# Fitting a helical minibinder to an aminomutase domain

This site poses a problem of mixed chemistry. Its helices display aliphatic and aromatic side chains among charged ones, so a binder must cover oily surface without stranding charges away from water. The target is a bacterial D-lysine 5,6-aminomutase alpha subunit domain-containing protein, possibly just one domain of it.

Target sequence: MEPRKSDFEERAKHLMNMSDEELDKYFWDLVEKVVDPLIELASTHTSPSVERSVLLRMGFNSMEAKALVDKFFEKNILGKGAGNIVYTIAKEHNIDYIQAGRDLIAGKYWDDVDRIFIHGGDK

Starting minibinder, 68 residues: SRIKFVVQLLDVIEDPNLSKLEKASKALDIMEEYMKENGGSTEEDIERGIDMSNLKEVVDYILSLENQ

Folding the sequences together gives this model.
């Protein structure tokens, strides 16, 4: 058993000097540090099956999930996260993310997908 | 109350007995509690909850591969 009370109090003192906004940013920076290595690993260890499961949990039916994953796989962007792509497009167009996914299946917004996830710029 | 979550997260990050995957799992649990107490009603907070649920699926998948 290790007494860590003094370490906690020392760290808490430094944190007490931070505003709520600074603490919020620091908290999310720490979360990102922990999960960033796994995001990279996930992009290289993900599969169509895993990404379909993500879309099913988001509320897509199995046909919709398969169609989205197949399209993202063809474009070699499945590693960007199927849910992340759908959500980003929904936010870009200020629409429900289920509708955004259905629109992508129908062939819409692929210029935006190319710009954001493939080319990383205008056009 | 934000301070307690930051300290909890730092304890997880610095724990030598936790694997990277276990650290991520615990960090995601702490993040969920953080959002419940400090932000759980804004559109941004709802969107983060969706993102973190999706990330948990990937973490669970990677854990299942390592346990085979």
């Amino acid at each position: 058993m290790e007494p860590r009370k003094s370490d906690f109090e020392e760290r808490a003192k430094h944190l007490m000097n931070m505003s709520d906004e600074e603490l919020d940013k620091y908290f999310w920076d720490l979360v990102e540090k922990v999960v960033d290595p796994l995001i990279e690993l996930a992009s290289t260890h993900t599969s169509p099956s895993v990404e379909r499961s993500v879309l099913l949990r988001m509320g897509f039916n199995s046909m919709e999930a398969k169609a989205l994953v197949d399209k993202f796989f063809e474009k070699n962007i499945l590693g960007k996260g199927a849910g992340n792509i759908v959500y980003t497009i929904a936010k870009e167009h200020n629409i429900d993310y289920i509708q955004a996914g259905r629109d992508l299946i129908a062939g819409k917004y692929w210029d935006d997908v190319d710009r954001i996830f493939i080319h990383g710029g205008d056009k | 109350s934000r301070i307690k979550f930051v300290v909890q997260l730092l304890d997880v990050i610095e724990d030598p007995n936790l694997s990277k995957l276990e650290k991520a799992s615990k960090a995601l649990d702490i993040m969920e509690e953080y959002m419940k107490e400090n932000g759980g009603s804004t559109e941004e907070d709802i969107e983060r909850g969706i993102d973190m649920s999706n990330l948990k699926e990937v973490v669970d998948y990677i854990l299942s591969l390592e346990n085979q």

All structures and outcomes here come from computation, and none is measured. Each candidate is compared with the parent sequence, the best design so far. Residues belong to the binder unless marked as the target's.

## Candidate 1

Problem: What happens on changing Glu47 to Phe and Tyr61 to Val in helix 3?

Solution: Predicted affinity decreases. Glu47 lies against target Tyr87 and pairs with target Lys91, whereas Phe47 finds no lasting partner. Val61 still touches target Val50, so the loss at position 47 is the likelier cause.

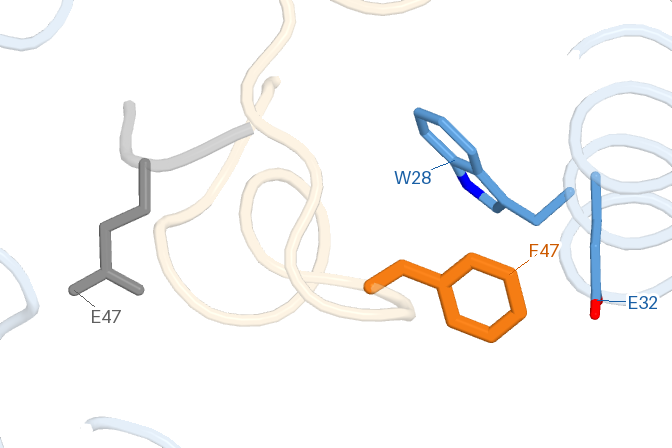
Glu47 to Phe near target Trp28 and Glu32, with the old binder overlaid on the new pose (old side chain gray, new orange, target blue). Here and below, any dashes link polar atoms that lie close in one sampled model; only those that persist from model to model count as bonds in the text.

## Candidate 2

Problem: How do Met31 to Gln in helix 2 and Ser53 to Ile in helix 3 fare?

Solution: The pair is computed to be favorable and is carried forward. Gln31 keeps methionine's contacts with target Phe27 and Trp28. Ser53 only grazes target Arg57, while Ile53 rests on target Val54 and Arg57, plausibly burying more nonpolar surface.

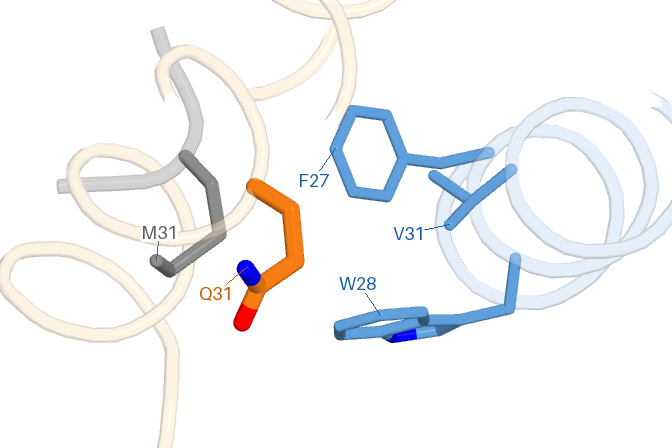
Met31 to Gln beside target Phe27, Trp28 and Val31.

## Candidate 3

Problem: What follows from Asp11 to Tyr and Glu14 to Lys in helix 1?

Solution: The candidate is far inferior by the score. Both acids form salt bridges with target Arg11 in the parent sequence, and the variant cannot be placed reliably. Removing them and adding a positive charge near arginine probably explains this.

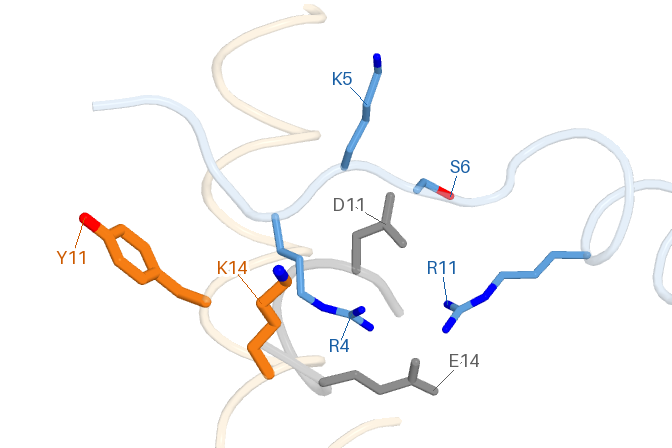
Asp11 to Tyr and Glu14 to Lys, overlaid on the earlier pose, near target Arg4, Lys5, Ser6 and Arg11.

## Candidate 4

Problem: What about Arg2 to Lys in helix 1 with Asn54 to Gln in helix 3?

Solution: Predicted affinity increases, and both changes stay. The salt bridge from position 2 moves from target Asp24 to target Asp20. Gln54 still touches target Val54 and adds hydrogen bonds to target Glu51 and the backbone of target Ala42, perhaps through its longer reach.

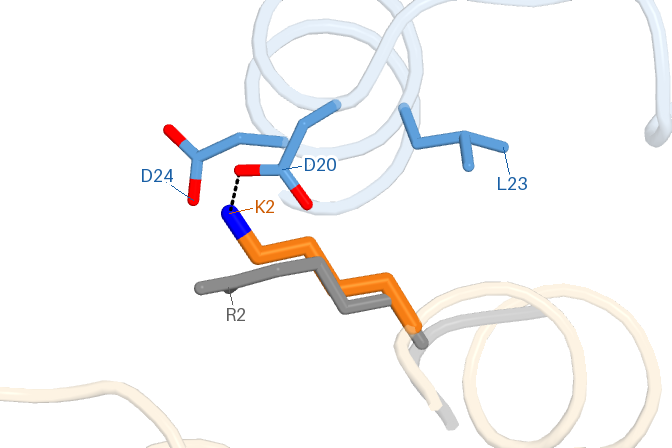
Arg2 to Lys beside target Asp20, Leu23 and Asp24.

## Candidate 5

Problem: What is the effect of Ile3 to Val in helix 1 with Ile53 to Phe?

Solution: The pair is predicted to be harmless but is not adopted. Val3 trades target Met16 for target Ala12. Phe53 additionally reaches target Met58, but Glu57 and Tyr61 lose packing, which may cancel any gain.

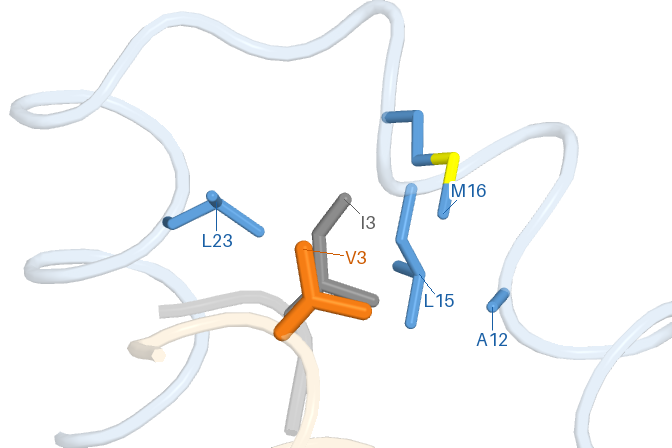
Ile3 to Val among target Ala12, Leu15, Met16 and Leu23.

## Candidate 6

Problem: How does the design respond to Ser41 to Pro, in a loop, and Ile53 to Leu?

Solution: The result is computed to be unfavorable. Neither residue at 41 steadily touches the target. Leu53 keeps target Arg57 but loses target Val54, and Tyr61 leaves target Val50. Side-chain shape may matter, though proline could also strain the loop.

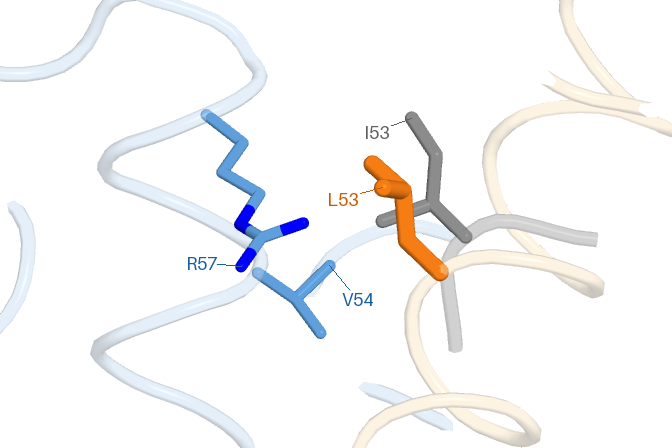
Ile53 to Leu beside target Val54 and Arg57.

## Candidate 7

Problem: What comes of Lys2 to Ile and Ile53 to Ser?

Solution: Predicted affinity decreases. Ile2 still lies against target Asp20 and Leu23 but cannot form the salt bridge, and Ser53 scarcely reaches target Val54 and Arg57. Either loss could outweigh the packing gained elsewhere.

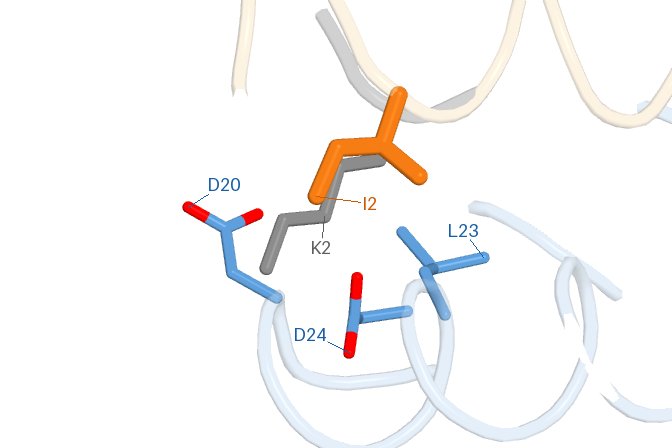
Lys2 to Ile beside target Asp20, Leu23 and Asp24.

## Candidate 8

Problem: What do Gln54 to Tyr and Ile62 to Leu do in helix 3?

Solution: They are predicted to be very harmful. Tyr54 retains the hydrogen bond to target Glu51 but not the one to the backbone of target Ala42. Leu62 keeps target His45 and loses target Leu41. The rigid ring may fit poorly, although neither change is tested alone.

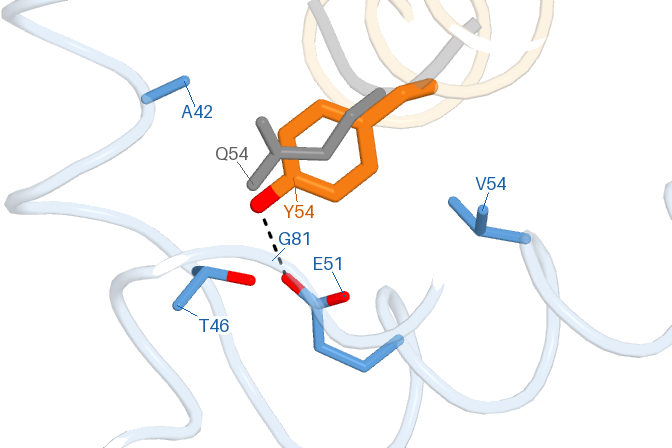
Gln54 to Tyr among target Ala42, Thr46, Glu51, Val54 and Gly81.

## Candidate 9

Problem: How do Val6 to Met in helix 1 and Ile30 to Tyr in helix 2 compare with the parent sequence?

Solution: They are inferior by the score. Met6 meets the same target residues as valine: Leu15, Tyr26 and Phe27. Tyr30 nearly loses target Phe27, and Leu9 leaves target Val31, suggesting that extra bulk disturbs this hydrophobic patch.

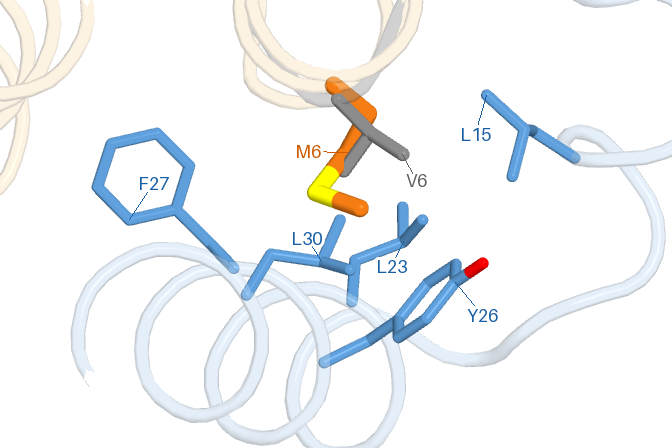
Val6 to Met among target Leu15, Leu23, Tyr26, Phe27 and Leu30.

## Candidate 10

Problem: What results from Ile3 to Gln and Gln31 to Met?

Solution: The combination is computed to be unfavorable. Gln3 loses target Leu15, and Met31 keeps target Trp28 but loses target Phe27. A polar amide at position 3 probably suits its oily neighbors less well than isoleucine does.

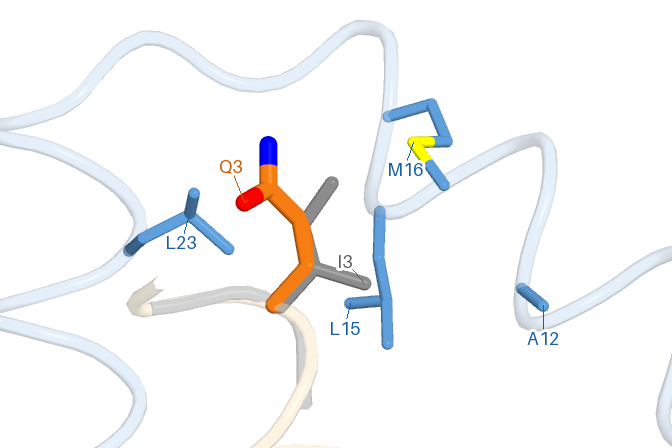
Ile3 to Gln among target Ala12, Leu15, Met16 and Leu23.

## Candidate 11

Problem: What happens with Asp11 to Leu and, in helix 3, Leu55 to Phe?

Solution: Predicted affinity decreases sharply, and no dependable binding arrangement emerges. Leucine cannot replace the salt bridge to target Arg11, and phenylalanine may crowd target Val35 and Leu38, where Leu55 sits.

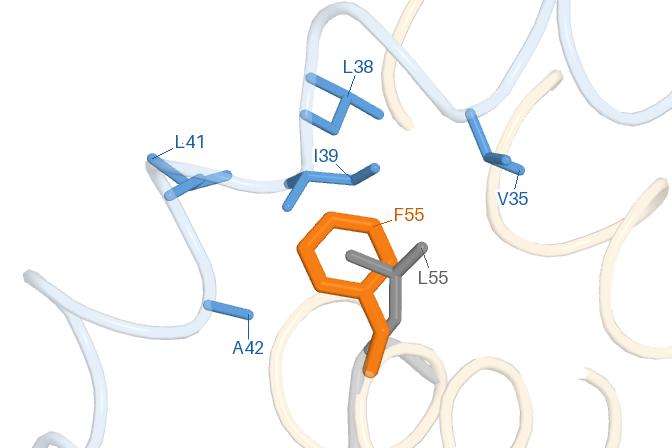
Leu55 to Phe, overlaid on the earlier pose, near target Val35, Leu38, Ile39, Leu41 and Ala42.

## Candidate 12

Problem: What about Leu21 to Ile in helix 2 and Glu57 to Tyr in helix 3?

Solution: These changes are predicted to be harmful. Ile21 keeps target Leu38. Tyr57 still covers target Ser53, Val54 and Arg57 but gives up the salt bridge to that arginine, a likely cost. Tyr61 also loses target Val50.

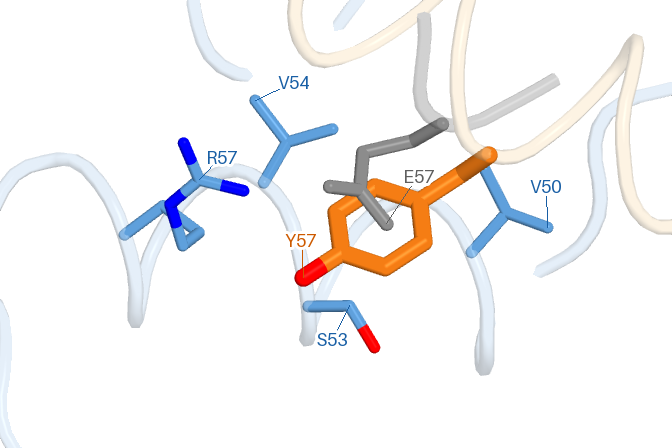
Glu57 to Tyr beside target Val50, Ser53, Val54 and Arg57.

## Candidate 13

Problem: How do Ile3 to Met and, in helix 3, Glu43 to Asp fare?

Solution: Predicted affinity is about level, so the parent sequence stays. Asp43 adds a hydrogen bond to target Tyr87, while Met3 loses target Leu23 and Val7 loses target Phe8. These shifts may offset each other.

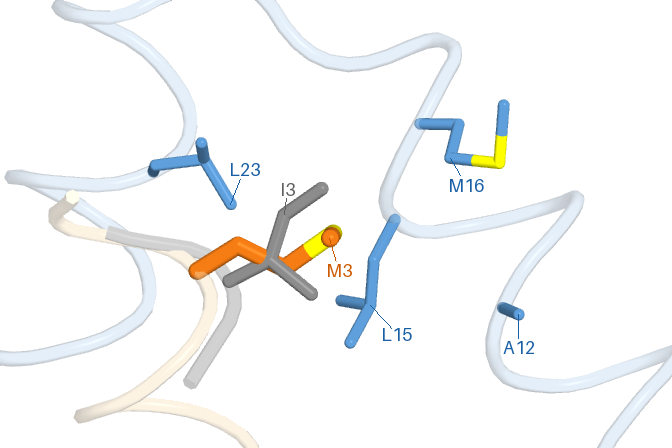
Ile3 to Met among target Ala12, Leu15, Met16 and Leu23.

## Candidate 14

Problem: What follows from Phe5 to Trp in helix 1 and Ile50 to Trp in helix 3?

Solution: The pair is computed to be strongly unfavorable. Trp5 stays on target Phe27. Trp50 keeps target Met58 but exchanges target Gly83 and Tyr87 for target Tyr97, and Lys2 loses its salt bridge. The larger rings may unseat the binder.

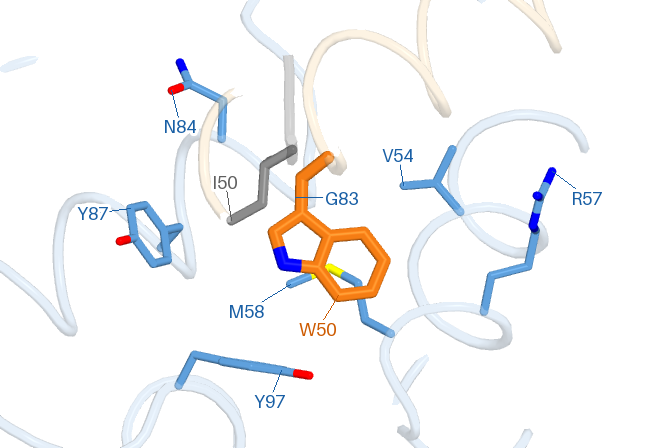
Ile50 to Trp near target Met58, Gly83, Tyr87 and Tyr97.

## Candidate 15

Problem: What comes of Val7 to Phe in helix 1 and Asp51 to Arg in helix 3?

Solution: This candidate is superior by the score and becomes the parent sequence. Val7 touches only target Phe8, while Phe7 also covers target Ala12 and Leu15. Arg51 replaces an acid that has no steady target partner and pairs with target Asp36. Gln54 also gains a hydrogen bond to the backbone of target Gly83, so several effects may contribute.

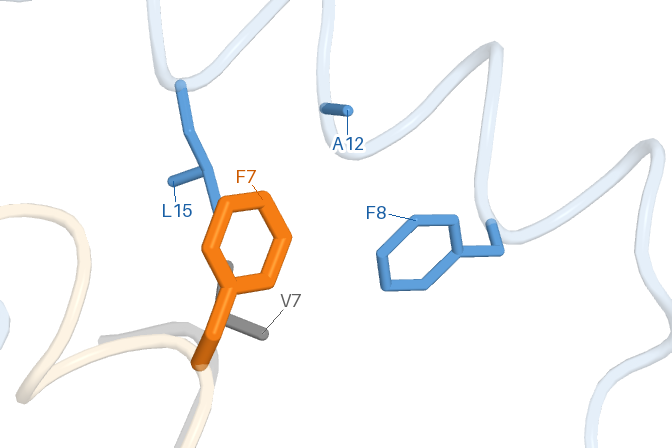
Val7 to Phe beside target Phe8, Ala12 and Leu15.

## Candidate 16

Problem: What is the effect of Ala24 to Trp in helix 2 with Ile62 to Phe?

Solution: The changes are computed to be neutral and are not kept. Trp24 extends beyond target Leu38 to target Val34, Pro37 and Leu41, but Leu21, Ala27 and Glu32 lose contacts, apparently an even trade. Phe62 preserves contact with target Leu41 and His45.

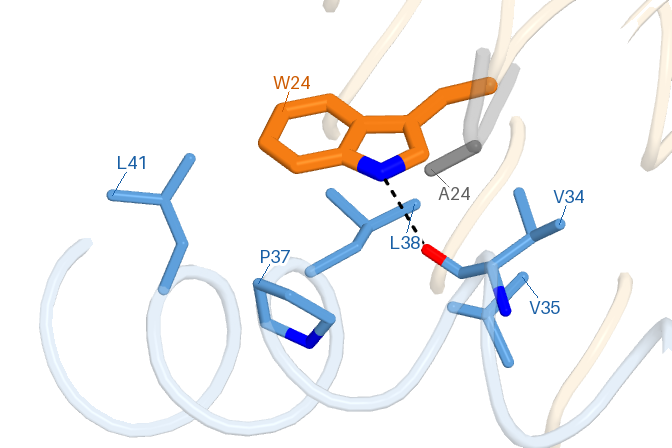
Ala24 to Trp among target Val34, Val35, Pro37, Leu38 and Leu41.

## Candidate 17

Problem: What do Glu43 to Asp and Arg51 to Asn do together?

Solution: Predicted affinity hardly moves, and the parent sequence stands. Asn51 loses the bridge to target Asp36, while Asp43 gains a backbone hydrogen bond with target Tyr87. Either that compensates, or the bridge contributes little.

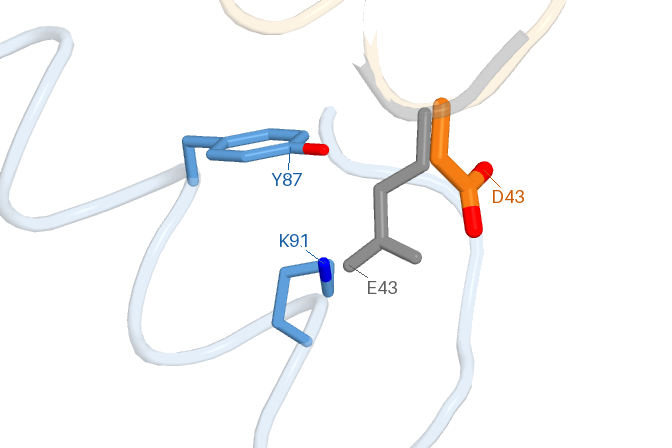
Glu43 to Asp beside target Tyr87 and Lys91.

## Candidate 18

Problem: How does the design respond to Phe7 to Glu and Arg51 to Asn?

Solution: The pair is predicted to be harmless, without being adopted. Glu7 touches only target Leu15, and the bridge to target Asp36 disappears. However, Asp11 regains its bridge to target Arg11, and Gln54 bonds to the backbone of target Asn84. Such compensation may explain why neither Phe7 nor Arg51 appears essential.

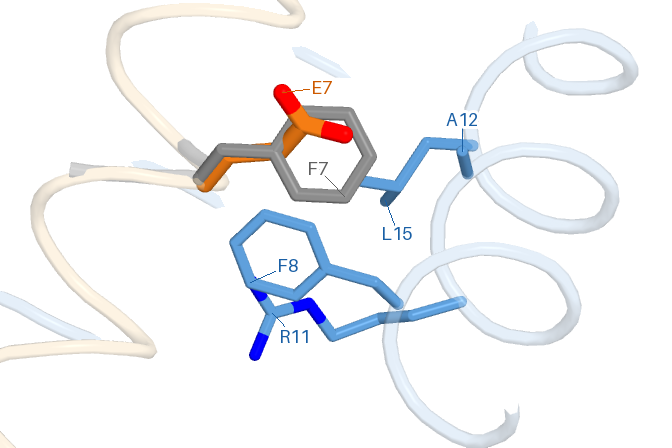
Phe7 to Glu among target Phe8, Arg11, Ala12 and Leu15.

## Candidate 19

Problem: What results from Leu9 to Pro and Ile13 to Met in helix 1?

Solution: Predicted affinity decreases greatly. Met13 keeps target Leu30 and Val34, but Pro9 loses target Val31, and the salt bridges of Lys2 and Arg51 vanish. Proline lacks the backbone hydrogen that a helix needs, so distortion is a likely cause.

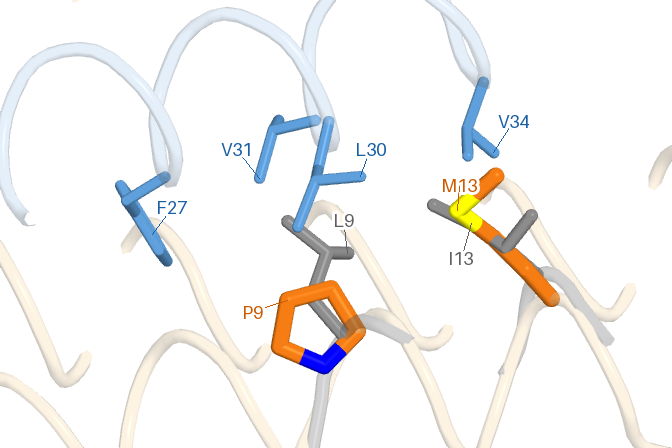
Leu9 to Pro and Ile13 to Met beside target Phe27, Leu30, Val31 and Val34.

## What this target wants

Candidate 15 is the overall best, far superior to the start by the score and with a confidently predicted interface. It carries Arg2 to Lys, Val7 to Phe, Met31 to Gln, Asp51 to Arg, Ser53 to Ile and Asn54 to Gln.

Final sequence: SKIKFVFQLLDVIEDPNLSKLEKASKALDIQEEYMKENGGSTEEDIERGIRMIQLKEVVDYILSLENQ

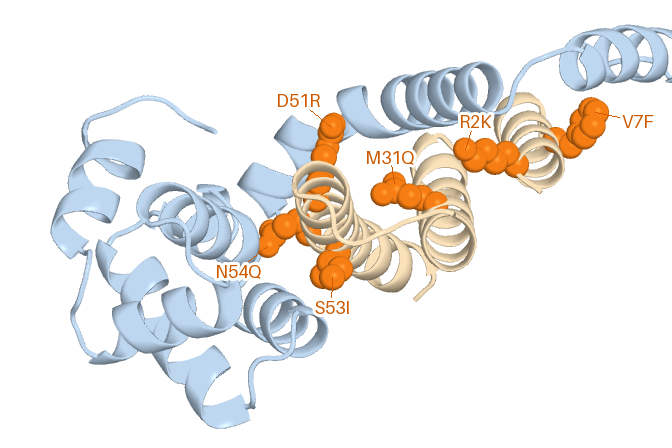
The final complex, with the target pale blue, the binder pale orange and side chains that differ from the start as orange spheres.

Because changes come in pairs, advice on single positions is inferred. The predictions favor a hydrophobic center, with Ile3, Phe5, Val6, Leu9, Ile13 and Ile30 covering the patch around target Leu15, Phe27, Leu30 and Val34. In helix 3, they favor Ile50 against target Met58 and Tyr87, Leu55 against target Val35, and a nonpolar residue at 53 that reaches target Val54.

Around that center, they favor complementary polar groups: acids at 11 and 14 near target Arg11, Lys2 for target Asp20, Glu47 for target Lys91, Glu57 for target Arg57, and Gln54 for target Glu51 and nearby backbone. Positions 7, 24, 43 and 51 appear more tolerant.

The predictions disfavor proline within helix 1, a polar residue at 3, larger aromatic rings at 30, 50, 54 or 55, and trading the charged partners of target Arg11, Asp20, Arg57 or Lys91 for uncharged bulk.